The target is a winged helix-turn-helix domain-containing protein from Pseudomonadota.

Target sequence: MNTRLHLARARRAWPILVRAAARRSPLTYGELTAKMGLHWRAAGWFLGVIQRHCAASGEPRLQAFAVNKQTRRPGKGYAGKRGARAHEKELDRVRAHRWSKKAPF

Starting nanobody, numbered sequentially along the chain: EVQLVESGGGLVQPGRSLTLSCAASGFIFSNYAMGWYRQAPGKQRELVAAIYFDNGEYADSVKGRFTISRDNAKNSIYLQMNSLRPEDTALYYCARLVLGPKIRPDVWGQGTQVTVSS

All structures and outcomes here are computed predictions, with no experimental confirmation.

The first variant carries Y52A, in the binder's CDR2. Tyr52 lies against target Trp45, Gly48 and Val49 and hydrogen bonds to the Gly48 backbone. The mutation likely favors complex formation strongly, and this variant becomes the parent sequence. Ala52 touches only Trp45, but binder Phe53 and Asp54 now form backbone-to-backbone hydrogen bonds with target Gly44, and binder Ser30 bonds to the backbone of target Ala79. Removing the ring probably lets the loop settle against the target helix.

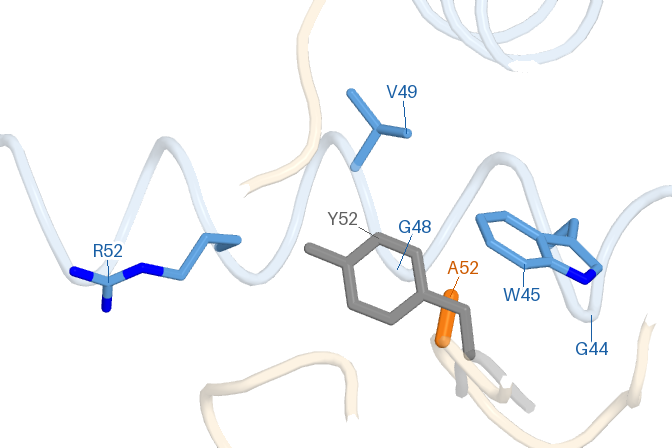
Y52A with target Gly44, Trp45, Gly48 and Val49, showing the old side chain in gray, the new one in orange and target residues in blue. Here and below, any dashes link polar atoms that lie close in one sampled model; the text counts only contacts that most of the models share.

N55G removes a CDR2 side chain. Asn55 rests on target Gly44, and its backbone hydrogen bonds to target Trp45. With glycine present, the binder's hold is predicted to loosen. Gly55 only grazes Trp45, and the bond from binder Asp54 to Gly44 disappears, perhaps because the loop is more flexible.

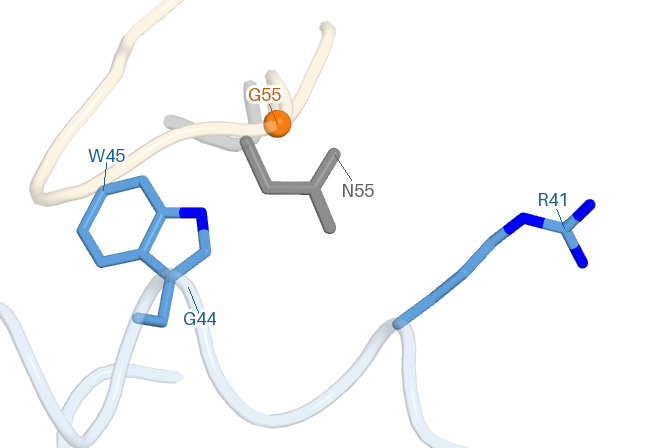
N55G with target Arg41, Gly44 and Trp45.

A50V enlarges a CDR2 alanine that sits against target Trp45. The complex is likely much looser than with the parent sequence. No reliable binding arrangement emerges, so we can only infer that branched valine crowds the tryptophan.

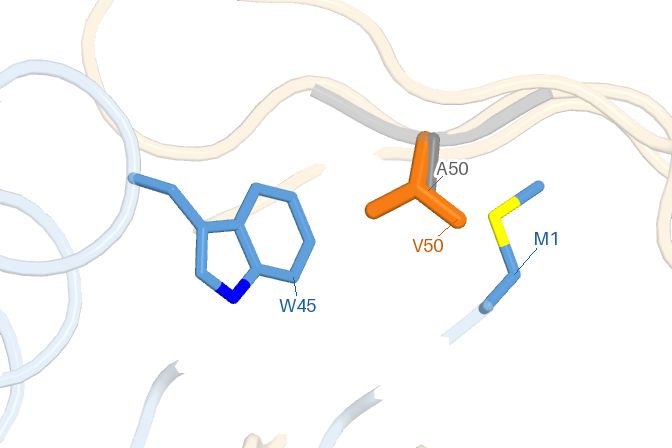
A50V with target Met1 and Trp45.

A50L puts a longer side chain at that same contact with target Trp45. The computed verdict is a large loss. The binder again cannot be placed with confidence, which suggests there is room for little more than a methyl group.

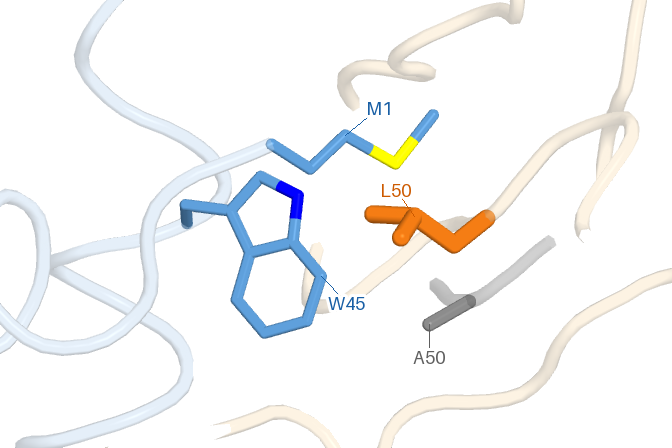
A50L with target Met1 and Trp45.

F53L replaces a CDR2 ring that nestles among target Gly44, Leu47, Gly48, Gln51, Gly77 and Tyr78. The mutation is expected to weaken binding greatly. Leucine's contacts are uncertain, but a flat ring plausibly covers this glycine-rich surface better than a branched chain does.

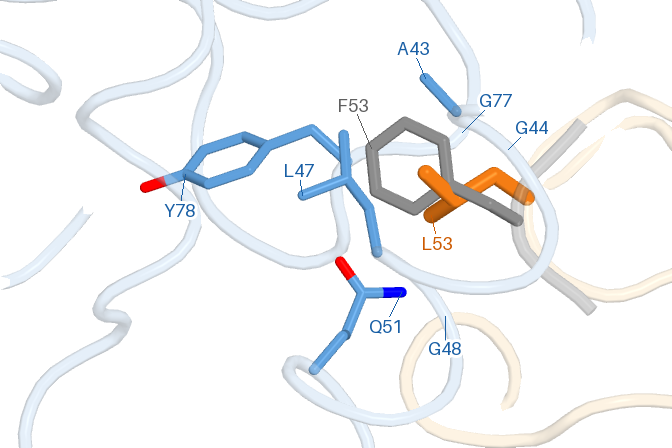
F53L with target Gly44, Leu47, Gly48, Gln51, Gly77 and Tyr78.

G56R adds a long, charged side chain to CDR2, where Gly56 only brushes target Trp45. Predicted binding moves sharply downward. There is no dependable structure to explain why; arginine may not fit, or the turn may need backbone angles that favor glycine.

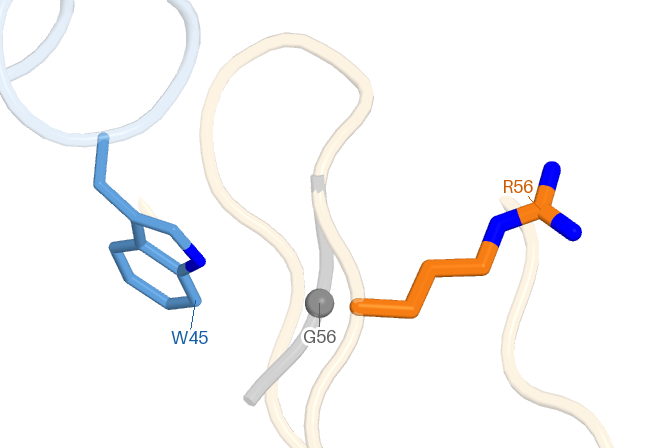
G56R with target Trp45.

In CDR3, L99Q makes polar a side chain that leans on target Trp45. This likely disfavors complex formation strongly. The binding geometry is left unresolved, but an amide is presumably a poor substitute for leucine's hydrocarbon against the indole ring.

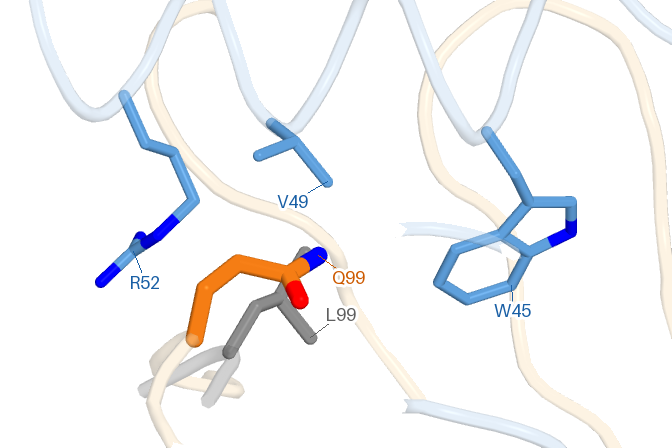
L99Q with target Trp45, Val49 and Arg52.

F53Y adds a hydroxyl to the CDR2 ring lying between the target's Gly44 to Gln51 stretch and its Gly77 and Tyr78. With tyrosine present, the hold is predicted to tighten, and F53Y joins Y52A in the parent sequence. Tyr53 keeps the ring's packing partners and also touches and hydrogen bonds to target Tyr29. That addition appears to outweigh the loss of the backbone bonds from binder positions 53 and 54 to Gly44.

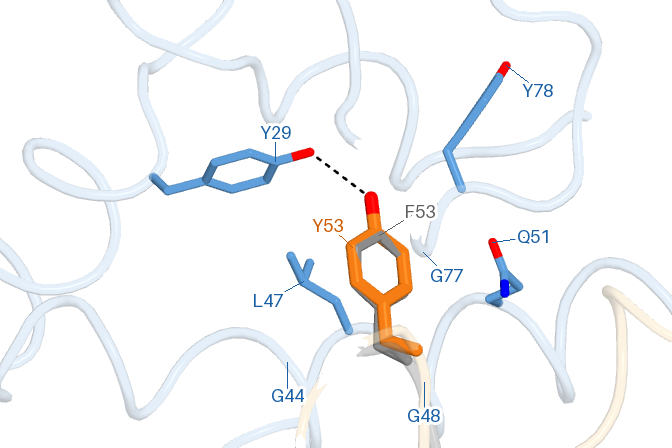
F53Y with target Tyr29, Gly44, Leu47, Gln51 and Tyr78.

I103Y puts an aromatic ring in CDR3, where Ile103 contacts target Met1 and Thr3. The complex is likely far looser than with the parent sequence. No trustworthy pose results, possibly because tyrosine is too bulky beside the target's N-terminus.

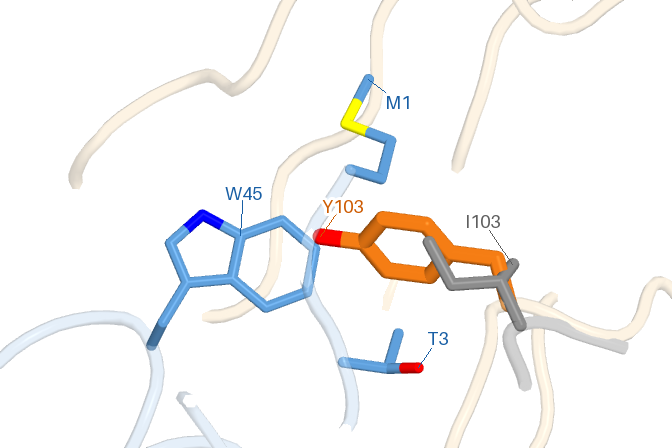
I103Y, laid onto the parent sequence's pose, with target Met1, Thr3 and Trp45.

I103N instead offers target Met1 and Thr3 a small polar residue in place of isoleucine. The predicted verdict is a heavy loss. Asn103 keeps Thr3 but loses Met1, and hydrogen bonds from binder Ser30, Asn31 and Tyr53 to the target vanish too. Taken with the tyrosine result, this suggests that the position needs both nonpolar character and moderate size.

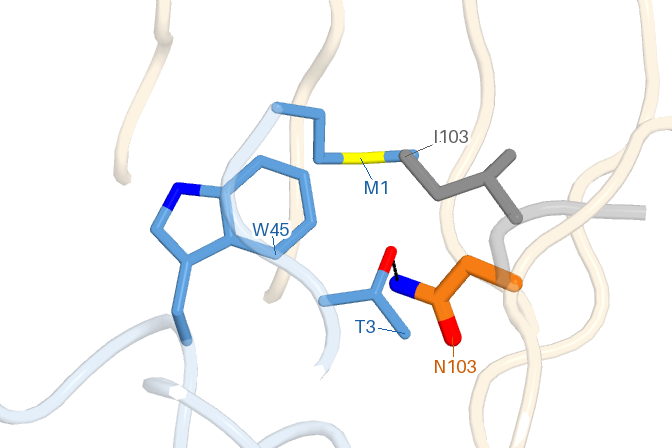
I103N with target Met1, Thr3 and Trp45.

A50L returns, now alongside binder Tyr53, with the original Ala50 still against target Trp45. It is expected to weaken binding severely. Once more the binder finds no convincing placement, so the change at position 53 apparently makes no extra room here.

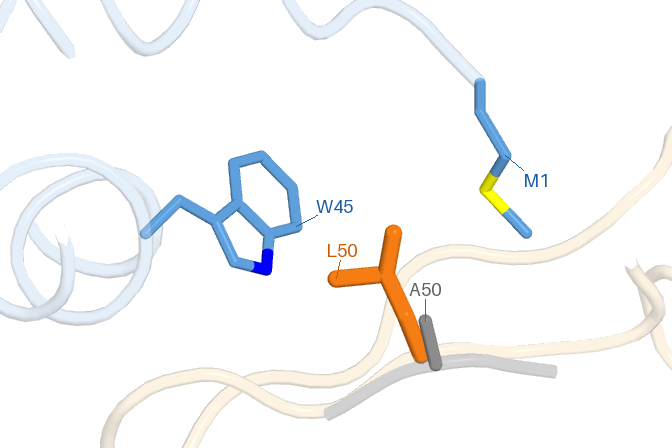
A50L in the Tyr53 binder, with target Met1 and Trp45.

Y53W enlarges the CDR2 ring that covers the target's glycine-rich patch and bonds to its Tyr29. The predicted direction for binding is downward. Trp53 keeps most of the packing and reaches target Gln63, but loses Tyr29, while binder Ser30 and Asn31 lose their bonds to target Ala79 and Arg61, respectively. A well-placed hydroxyl seems to be worth more than added ring area.

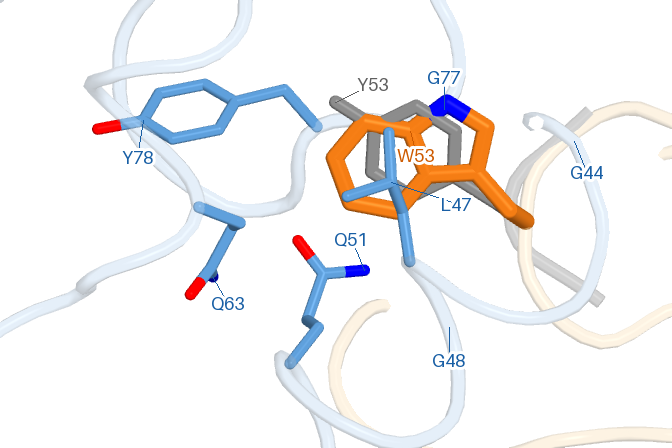
Y53W with target Gly44, Leu47, Gln51, Gln63 and Tyr78.

N55A shortens binder Asn55, which in the current parent sequence touches target Gly44 and Trp45 and bonds to the backbone of target Arg41. The mutation likely favors complex formation, and it is carried forward. Ala55 gives up the Arg41 bond but keeps both packing contacts and the bond from its own backbone to Trp45. A methyl may supply the useful contact without the cost of stripping water from an amide.

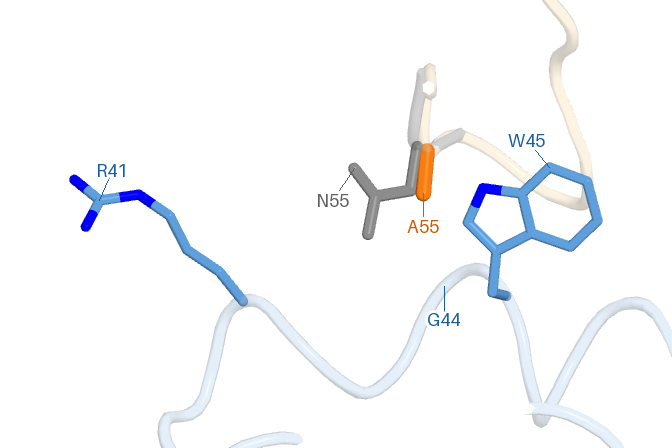
N55A with target Arg41, Gly44 and Trp45.

A55G takes away that methyl beside target Gly44 and Trp45. With glycine here, the modelled hold loosens greatly. Gly55 scarcely reaches Trp45 and no longer bonds to it, although binder Tyr53 gains a backbone bond with Gly44. Both glycine variants suggest that a side chain at this position steadies the loop.

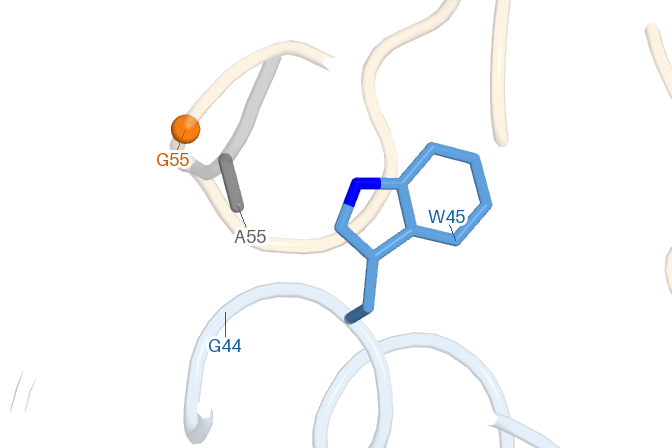
A55G with target Gly44 and Trp45.

E57A trims a CDR2 glutamate that lies against target Met1, His6 and Trp45 and hydrogen bonds to His6. The complex is likely looser than with the parent sequence. Ala57 retains Met1 and Trp45, and binder Ile103 now touches Trp45 too, so the lost His6 interaction is the probable cause.

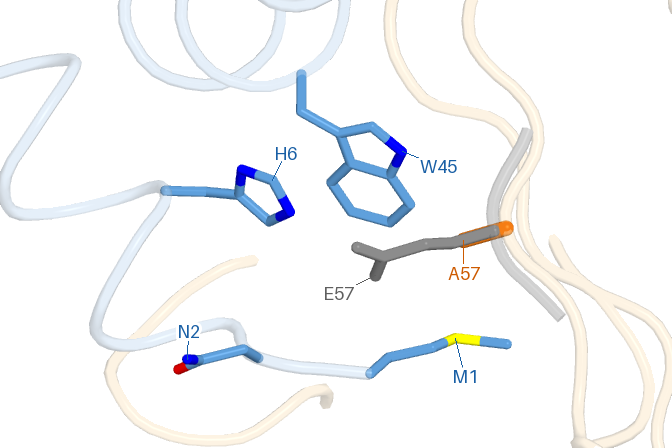
E57A with target Met1, His6 and Trp45.

In CDR1, N31S shortens an asparagine that touches target Ala55 and hydrogen bonds to target Arg61. The computed verdict is a gain, and N31S enters the parent sequence. Ser31 bonds instead to target Arg52, while binder Pro101 loses contact with target Leu7. The short hydroxyl side chain may make the better-positioned bond, though the contacts alone do not settle this.

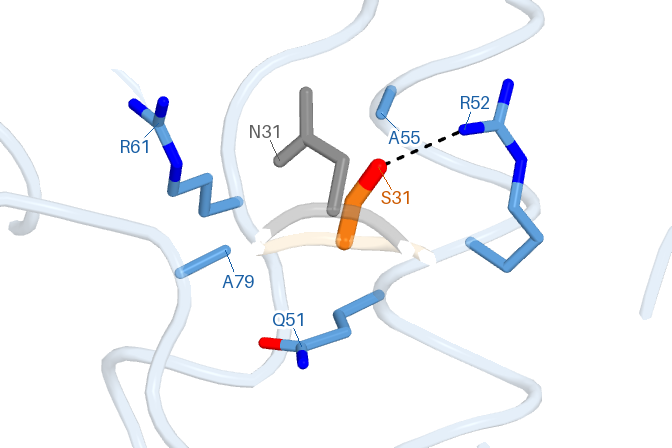
N31S with target Arg52, Ala55 and Arg61.

S31Q replaces the serine bonded to target Arg52 with a longer amide. It is expected to weaken binding. Gln31 rests on target Ala55 and bonds to neither nearby arginine, perhaps because it is too long. A new bond from binder Asn72 to the backbone of target Lys76 apparently does not compensate.

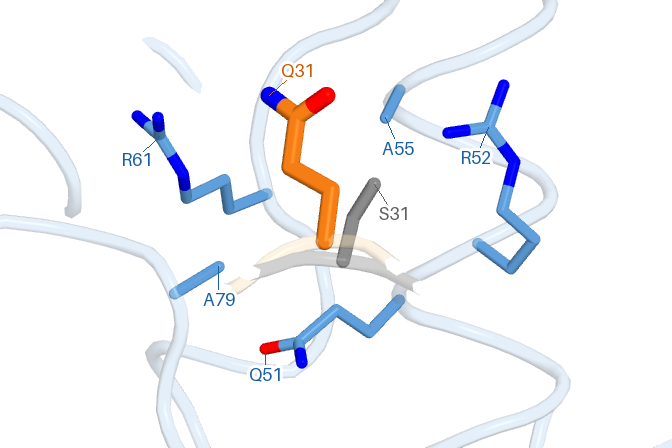
S31Q with target Arg52, Ala55 and Arg61.

S31G removes the side chain that bonds to target Arg52. Predicted binding moves downward. Gly31 makes only glancing contact with target Gln51, Arg52 and Ala79, which suggests that serine's advantage comes from its hydroxyl and not simply from being small.

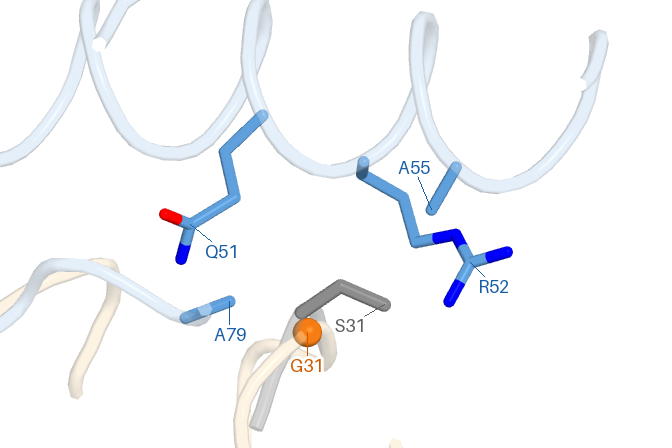
S31G with target Gln51, Arg52 and Ala79.

The best variant overall is N31S/Y52A/F53Y/N55A. It is predicted to bind far better than the starting nanobody, and its interface is modelled with confidence.

Its sequence: EVQLVESGGGLVQPGRSLTLSCAASGFIFSSYAMGWYRQAPGKQRELVAAIAYDAGEYADSVKGRFTISRDNAKNSIYLQMNSLRPEDTALYYCARLVLGPKIRPDVWGQGTQVTVSS

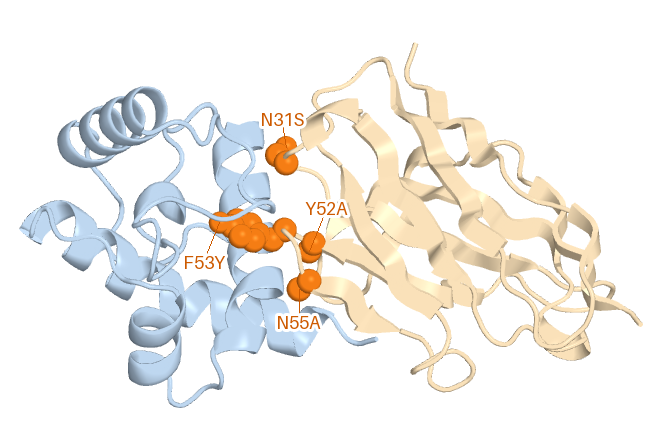
The whole complex, with the target in pale blue, the binder in pale orange and the side chains of N31S/Y52A/F53Y/N55A as orange spheres.

The predictions favor a binder that surrounds target Trp45 with closely fitting nonpolar groups: alanine at binder positions 50, 52 and 55, and leucine at 99. They favor tyrosine at 53, whose ring covers the glycine-rich patch while its hydroxyl reaches target Tyr29. Near the target's N-terminus, they favor binder Ile103 against Met1 and Thr3, and binder Glu57 bonded to His6, with the backbone of binder residues 100 to 102 also bonding to Thr3. In CDR1, they favor serine at 31, which joins binder Tyr32 in bonding to target Arg52.

The predictions disfavor added bulk at binder positions 50 and 52, arginine in place of Gly56, leucine or tryptophan at 53, polar amides at 99 and 103, tyrosine at 103 and glutamine at 31. They also set a limit on trimming, since glycine at 31 or 55 and alanine at 57 each give up a hydrogen bond that the best variant keeps.